The binder covers a patch of β-sheet on the medium/long-chain acyl-CoA thioesterase YigI from Dethiosulfatarculus sandiegensis. Aromatic and aliphatic side chains lie among charged ones on these strands, with a helix and a highly polar loop at their margins.

Target sequence: MTKQLDPQRKEYLKRDFGQGFPKDIGLIVLDAAWGKFETVLEIQPRHSQQDGFVHAGVLATMADHTMGYAAYTVAPLNGRILTIEYKINYLRPAKGKQLYCLGQVVKPGKSVIPCRAEIFSRDQDRESMLCAVALGTMTSVPEEKLS

The binder is a nanobody (VHH) that meets this surface with three loops, CDR1, CDR2 and CDR3.

Starting sequence: QVQLQESGGGLVQAGGSLTLSCAVSGLTDFLYAEGWFRQAPGKEREFVAAIRPMLGSTYYTDSVKGRFTISRDNAKNTVFLQMNSLKPEDTAVYYCAARGRKPNSNVDEPSDYDYWGQGTQVTVSS

Modelled complex:
């Protein structure tokens, strides 16, 4: 039996995603499914590091937030997702017009949810390039324990 | 460059089945969507079905739900459209299409697709 992401939950998560720091750097949700979350970012000069490439912090934020929301698609409805840890490997300098990130749940645990992310850069219809990969651990904490 | 080649069209009796294939070549990245559109004589091209390769989600126009199934063989970079319980109204040229540029989530607008196949004729006789 294939798990399905409830459409109302999907729309809630898409709205909930774009707040605070992720919104400020320009992360936008593309779509979501059970155990998966897609985001995009239009590359702007303010994302640059000193040599004109996308700053590693932008990529790290994209990976972290996308993995966290992939975890939300499988977590209990009353769960709050927090990042325990993640590692990101930068495979090549990121440049171009746009970044795309796929976050995926590796194992849909009830409270411990390992995830991975892949980030691609693209310059129009030219070759996209895998520029970063991440593996992370998300935790689902019951809402009442955070107050 | 991404290239799309359809196959599997032909003549079939009403109630019959056909499988269309779309071989995707020249792909150097991911695609946001892959789909099938059809055009009957004198009509506009209409959406039939799509798959979002990265998510695996599938979408169908209402008139084909329950009869048609889109799927993908990732190893062969091939998209399939299984058409069952065919009706004369399904007669059309079927086009495979792919979207690599626009990241929007909807799949049913032909103008959002960047790559198109040549088309394959499906004729359903009564």

Residues are numbered sequentially along each chain, not by an antibody scheme. All structures, and all effects on binding, are computed rather than measured. Each trial modifies the best design so far, called the parent, and is compared with it.

## Trial 1: S57T

Binder Ser57, in CDR2, only grazes target Ala33. Adding a methyl group to make threonine is predicted to be neutral, and the parent is retained. Thr57 forms a hydrogen bond to target Asp31, and binder Pro103 gains contact with target Gln98, while binder Leu55 loses target Ala33. A surface hydrogen bond may gain little because it replaces bonds to water.

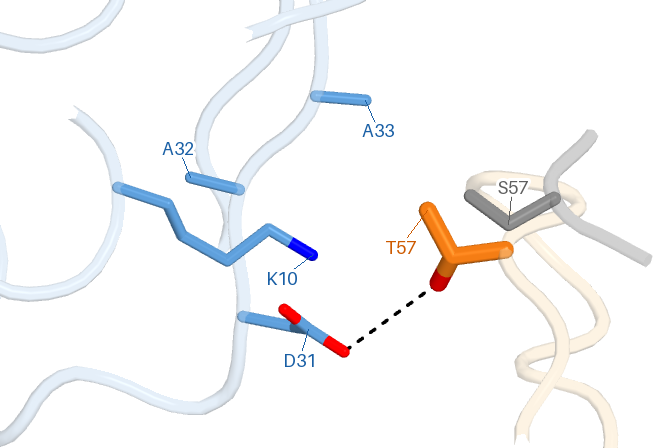
S57T near target Asp31 and Ala33, with the old side chain in gray, the new one in orange and target residues in blue. Dashes in these pictures mark polar contacts in a single prediction; the description keeps to bonds found in a majority of the models.

## Trial 2: Y115F

Binder Tyr115, in CDR3, hydrogen-bonds to target Asp125. Phenylalanine keeps the ring but lacks the hydroxyl. Predicted binding is much weaker, and the substitution is dropped. The variant cannot be placed reliably on the target, but losing the bond to the carboxylate is the likely cause.

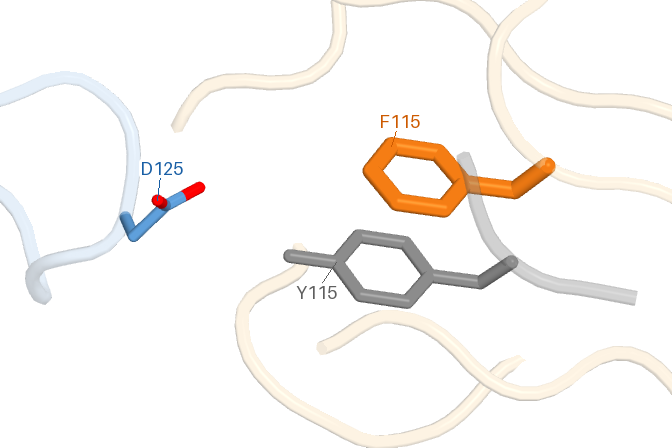
Y115F beside target Asp125.

## Trial 3: F30L+Y115Q

Binder Phe30, in CDR1, rests against target Tyr100, Phe120 and Arg122, and its backbone hydrogen-bonds to that arginine. It becomes leucine, while binder Tyr115, the partner of target Asp125, becomes glutamine. The pair is expected to hurt badly and is discarded. No dependable complex emerges, and with two contact sites altered, the damage cannot be assigned to either.

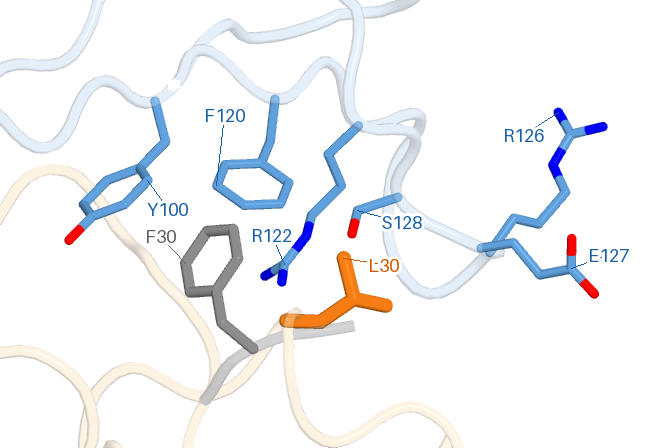
F30L near target Tyr100, Phe120 and Arg122, with the variant laid onto the parent's pose.

## Trial 4: F30M+S105N

Flexible methionine replaces the binder's Phe30 ring against target Tyr100, Phe120 and Arg122. In CDR3, Ser105, which brushes target Lys14 and Leu30, becomes asparagine. Predicted affinity decreases sharply, so the parent stays. The binding geometry is uncertain. Methionine may fit the aromatic patch poorly, although the asparagine could also contribute.

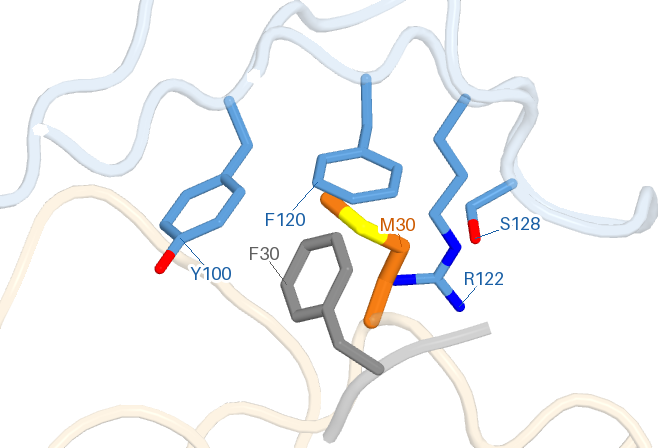
F30M among target Tyr100, Phe120, Arg122 and Ser128.

## Trial 5: F30L

Leucine now replaces binder Phe30 alone, at the same patch of target Tyr100, Phe120 and Arg122. This is predicted to be strongly deleterious and is not kept. Again there is no trustworthy pose. F30L could therefore account for the loss in trial 3, and hydrophobicity alone appears insufficient here.

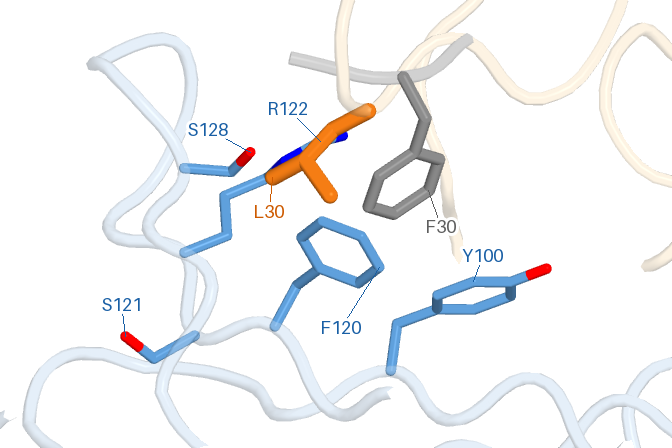
F30L laid onto the parent's pose, beside target Tyr100, Phe120 and Arg122.

## Trial 6: L55A

Binder Leu55, in CDR2, lies against target Asp31, Ala32, Ala33, Lys36 and Glu38. Trimming it to alanine is predicted to improve binding, and this variant becomes the parent.

Ala55 still touches target Glu38, and its backbone now hydrogen-bonds to target Lys36. Next door, binder Met54 gains contact with target Phe120. A bulky hydrocarbon probably suits this charged spot poorly, and removing it may let the loop settle against the sheet.

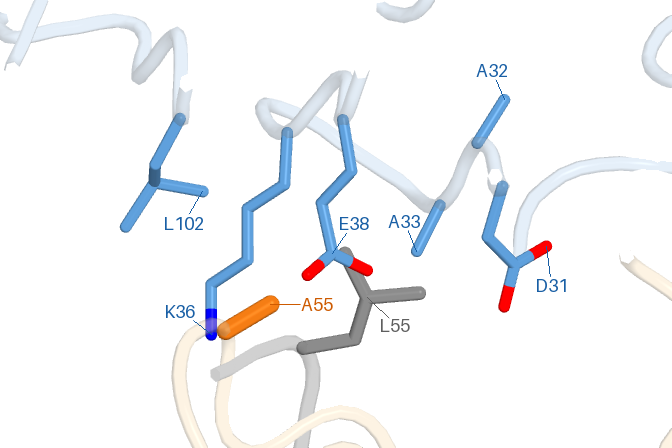
L55A near target Asp31, Lys36 and Glu38.

## Trial 7: F30D

In the new parent, binder Phe30 contacts target Tyr100 and Arg122 and keeps its backbone bond to the latter. With aspartate there, predicted binding is far weaker, and the variant is set aside.

Asp30 only skims target Arg122, Asp123, Gln124 and Arg126. Binder Gly100 loses its backbone bond to target Arg122, and binder Arg52 loses contact with target Leu30. The nearby arginines apparently cannot compensate for placing a charge where a ring covered nonpolar surface.

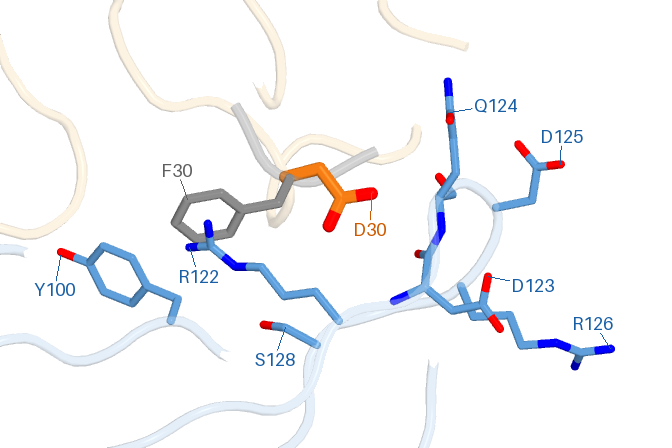
F30D with target Tyr100 and the stretch from Arg122 to Arg126.

## Trial 8: Y32S+M54P

Binder Tyr32, in CDR1, touches target Leu30 and hydrogen-bonds to target Gln98, while binder Met54 lies on target Tyr100 and Phe120. Changing them to serine and proline is predicted to impair binding severely, and neither is kept. The complex cannot be modelled with confidence. Both substitutions shorten contacting side chains, and proline also restricts the backbone, so either could be responsible.

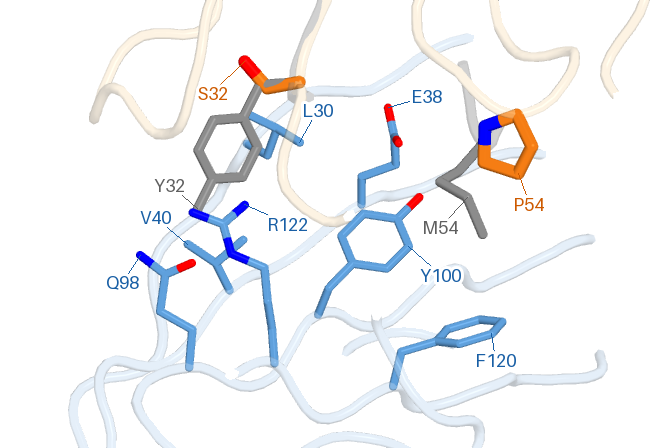
Y32S+M54P laid onto the parent's pose, near target Leu30, Gln98, Tyr100 and Phe120.

## Trial 9: D29N+F30I

Binder Asp29, in marginal contact with target Arg122, becomes neutral asparagine. Its neighbour Phe30, on target Tyr100 and Arg122, becomes isoleucine. Predicted affinity increases, and both substitutions pass into the parent.

Asn29 hydrogen-bonds to target Ser128 and the backbone of target Asp123. Ile30 nestles against target Tyr100, Phe120 and Ser128, with backbone bonds to target Arg122 and Ser128. Binder Tyr32 also gains contact with that arginine. Isoleucine branches closer to the backbone than leucine and may favor an extended, bond-ready conformation. Removing a negative charge beside an acidic loop may help too, and this trial cannot separate the two effects.

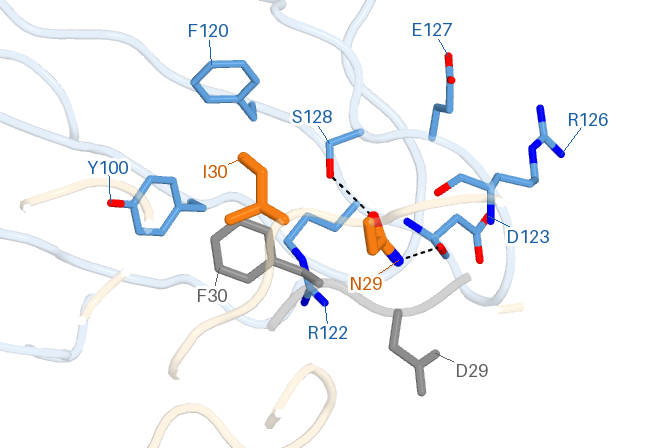
D29N+F30I beside target Tyr100, Phe120, Arg122, Asp123 and Ser128.

## Trial 10: Y59V

Binder Tyr59, in CDR2, hydrogen-bonds to target Lys10 and Asp31, linking the helix and the sheet. Valine is expected to hurt, so tyrosine stays. Val59 has no lasting contact with the target, presumably because it is short and lacks a polar group. Binder Arg101 gains a backbone bond to target Gln98 and binder Ser105 meets target Leu30, apparently without making up the loss.

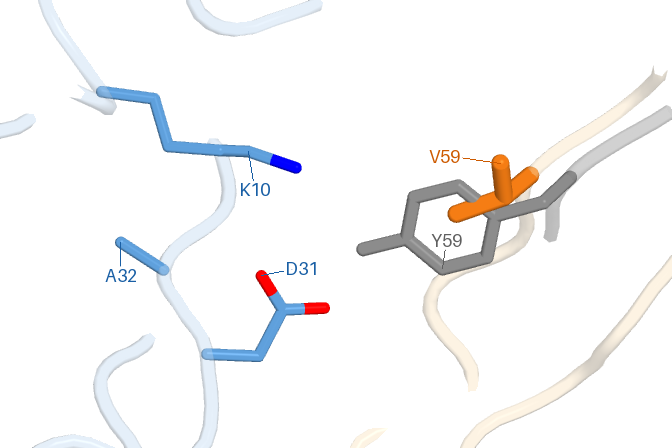
Y59V near target Lys10, Asp31 and Ala32.

## Trial 11: A55T+Y59N

Binder Ala55, which touches target Glu38 and bonds through its backbone to target Lys36, becomes threonine. Binder Tyr59, the partner of target Lys10 and Asp31, becomes asparagine. The combination is predicted to be deleterious and is dropped.

Thr55 contacts target Asp31, Lys36 and Glu38 and hydrogen-bonds to the aspartate, but Asn59 makes no stable contact. Binder Met54 trades target Tyr100 and Phe120 for Leu102 and Lys36. As with valine, insufficient reach at position 59 is a plausible cause, though the rearrangement around Thr55 may also matter.

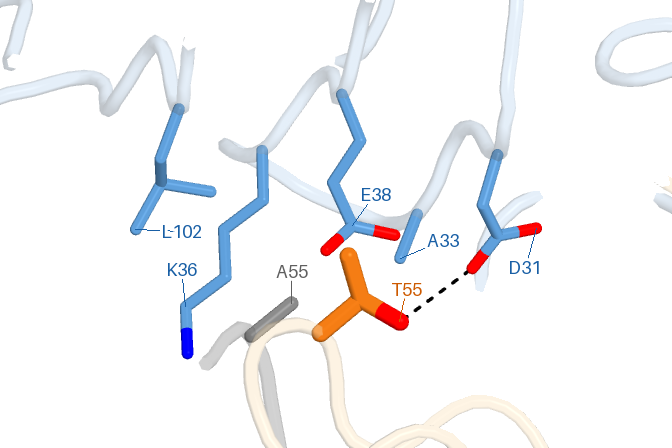
A55T among target Asp31, Lys36, Glu38 and Leu102.

## Trial 12: I30Y+S105T

Tyrosine replaces binder Ile30, which sits against target Tyr100, Phe120 and Ser128. Threonine replaces binder Ser105, which now hydrogen-bonds to target Lys14. Predicted binding is weaker, and the parent is unchanged.

Tyr30 touches target Tyr100, Arg122 and Ser128, but lacks isoleucine's backbone bonds and its contact with target Phe120. Thr105 keeps the lysine bond and leans on target Leu30. This points toward position 30 as the cause without proving it.

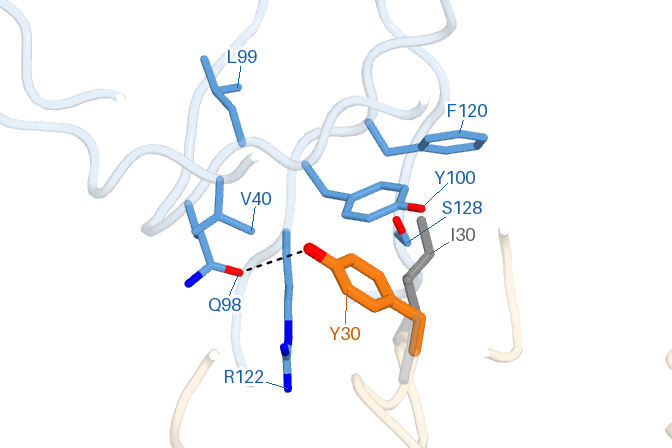
I30Y near target Tyr100, Phe120, Arg122 and Ser128.

## Trial 13: R101P

Binder Arg101, in CDR3, forms a salt bridge with target Asp125 in the starting design, but in this parent it only brushes target Gln98 and Gln124. Proline is predicted to impair binding greatly and is rejected. No reliable pose results, and such light contacts do not explain the loss. Proline may distort the backbone beside binder Gly100, which bonds to target Arg122.

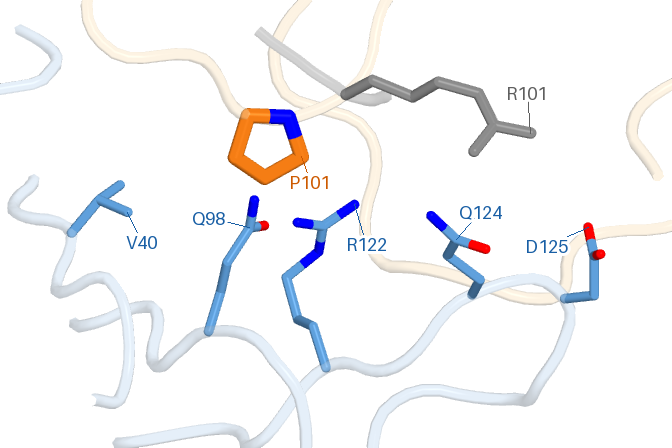
R101P laid onto the parent's pose, near target Gln98, Arg122 and Gln124.

## Trial 14: P103W

Binder Pro103, in CDR3, fits against the aliphatic side chains of target Ile28 and Val40. With tryptophan, predicted affinity decreases steeply, so proline remains.

Trp103 keeps target Val40 but leaves Ile28 for the target's polar Glu42 and Gln98. Binder Arg52 gains a salt bridge to target Glu38, while binder Tyr59 loses its bond to target Lys10. The large indole probably overflows this small site, and the loop may also miss proline's rigidity.

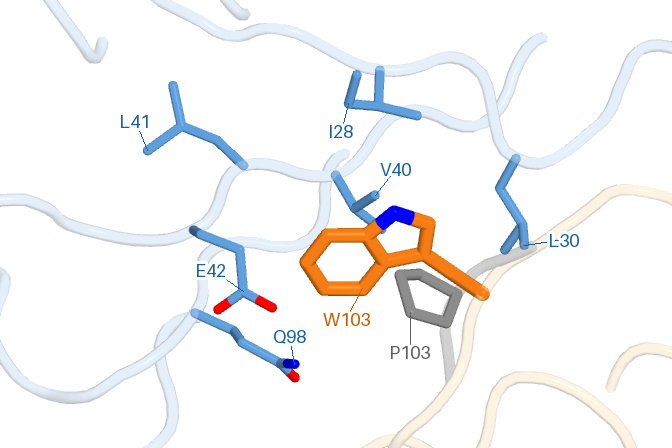
P103W with target Ile28, Val40, Glu42 and Gln98.

## Trial 15: N29P

Binder Asn29 hydrogen-bonds to target Ser128 and the backbone of target Asp123. Replacing it with proline is predicted to be beneficial, and the variant becomes the parent.

Pro29 gives up those bonds and rests against target Gln124, to which binder Arg101 now hydrogen-bonds. Proline may hold CDR1 in a shape that suits the target loop, outweighing the lost polar contacts. The contrast with R101P suggests that its value depends on the local backbone.

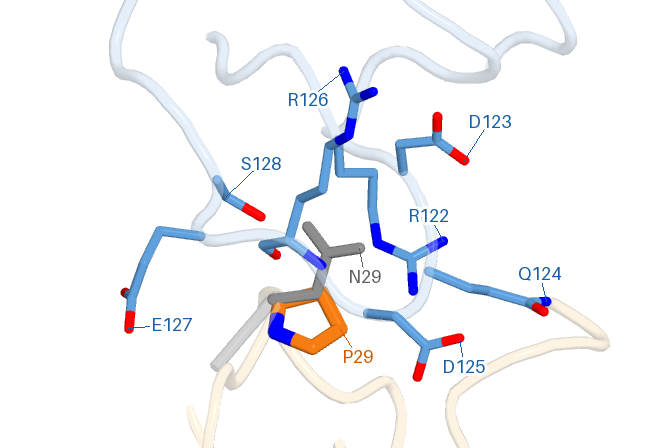
N29P beside target Asp123, Gln124 and Ser128.

## Trial 16: S105N

Binder Ser105 hydrogen-bonds to target Lys14 and to the backbone of target Leu30. Asparagine, this time on its own, is expected to hurt and is not adopted. Asn105 touches and bonds to the lysine but loses the bond to the target backbone. Serine's short hydroxyl side chain seems better placed to serve both partners.

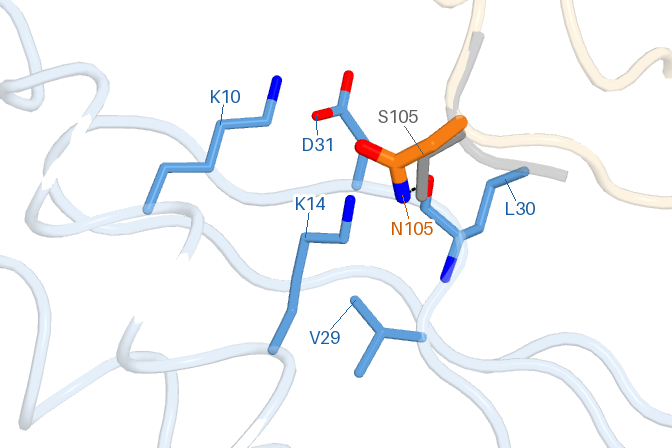
S105N near target Lys14 and Leu30.

## Trial 17: I30F+R101Y

Binder Ile30, on target Tyr100, Phe120 and Ser128, reverts to phenylalanine. Binder Arg101, bonded to target Gln124, becomes tyrosine. Predicted binding is much weaker, and the parent stands.

The binder shifts on the target. Phe30 spreads over target Gln98 to Tyr100, Phe120 to Arg122, and Ser128, but without isoleucine's backbone bonds. Tyr101 lands on target Ile28 and Leu30, while binder Tyr32 loses its contacts with target Leu30 and Val40 and its bond to target Arg122. Since earlier parents accommodate Phe30, Tyr101 may be displacing Tyr32, although neither substitution is tested alone here.

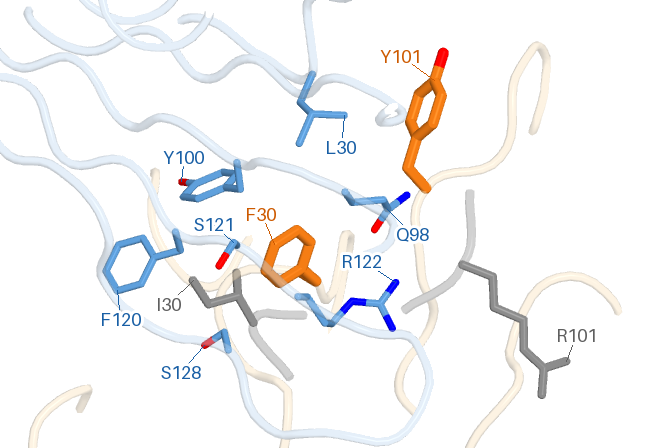
I30F+R101Y with target Leu30, Tyr100, Phe120 and Arg122.

## Trial 18: Y32H+R52K

Binder Tyr32 contacts target Leu30, Val40 and Arg122 and hydrogen-bonds to the arginine. Binder Arg52, in CDR2, lies along target Leu30 and forms a salt bridge with target Asp31. Histidine and lysine in their places are predicted to be highly deleterious and are not kept. The pose is unresolved. The smaller ring may cover less surface, or lysine may miss the geometry of arginine's flat guanidinium group despite keeping its charge.

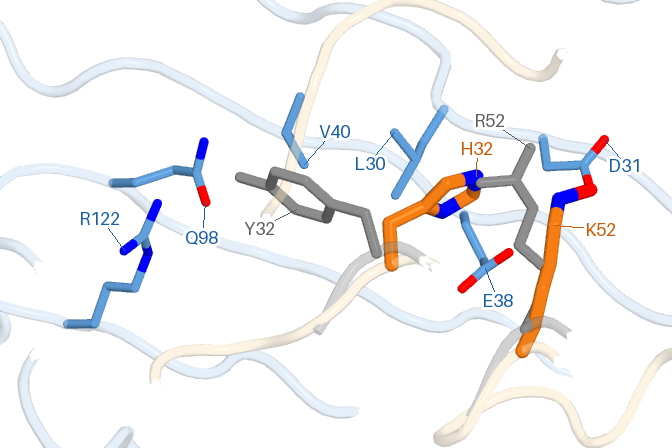
Y32H+R52K near target Leu30, Asp31, Val40 and Arg122.

## The final design and what the target wants

The best design is the parent established in trial 15, which carries D29P+F30I+L55A relative to the start. Its predicted binding is much stronger than that of the starting design, and its interface is modelled with confidence.

Final sequence: QVQLQESGGGLVQAGGSLTLSCAVSGLTPILYAEGWFRQAPGKEREFVAAIRPMAGSTYYTDSVKGRFTISRDNAKNTVFLQMNSLKPEDTAVYYCAARGRKPNSNVDEPSDYDYWGQGTQVTVSS

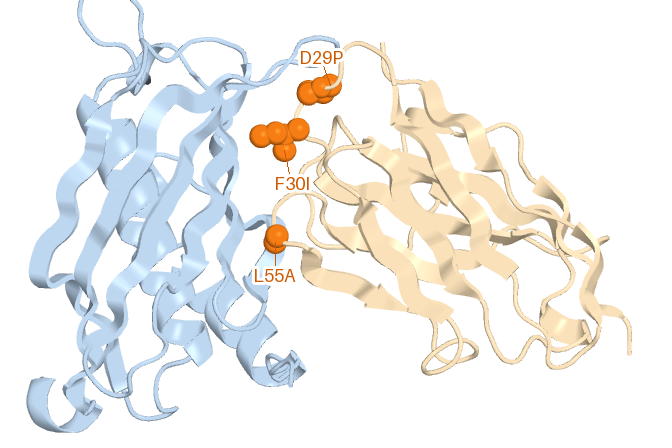
The final complex, with the target in pale blue, the binder in pale orange and side chains that differ from the start as orange spheres.

In CDR1, the predictions favor proline at 29 against target Gln124, followed by isoleucine at 30, which covers target Tyr100 and Phe120 while its backbone bonds to target Arg122 and Ser128. Leucine and aspartate at 30 are each strongly disfavored, whereas methionine and tyrosine fare poorly only in paired tests. Binder Tyr32 supplies a large ring across target Leu30, Val40 and Arg122.

In CDR2, they favor a small residue at 55, with its backbone bonded to target Lys36, and tyrosine at 59, long enough to reach target Lys10 and Asp31. Binder Arg52 pairs with that aspartate, and hydrophobic Met54 shares the target's aromatic patch. Both look worth keeping, though like Tyr32 they are never changed alone.

In CDR3, they favor an undisturbed backbone at Gly100 and Arg101, compact Pro103 on target Ile28 and Val40, and small, polar Ser105 between target Lys14 and Leu30. The hydroxyl of binder Tyr115 matters in the starting design, although its bond is not among the final contacts.

The predictions argue against proline at 101, bulk at 55 or 103, and short side chains at 59. Across this surface, they tend to favor a close fit that preserves backbone hydrogen bonds over a larger side chain that simply touches more of the target.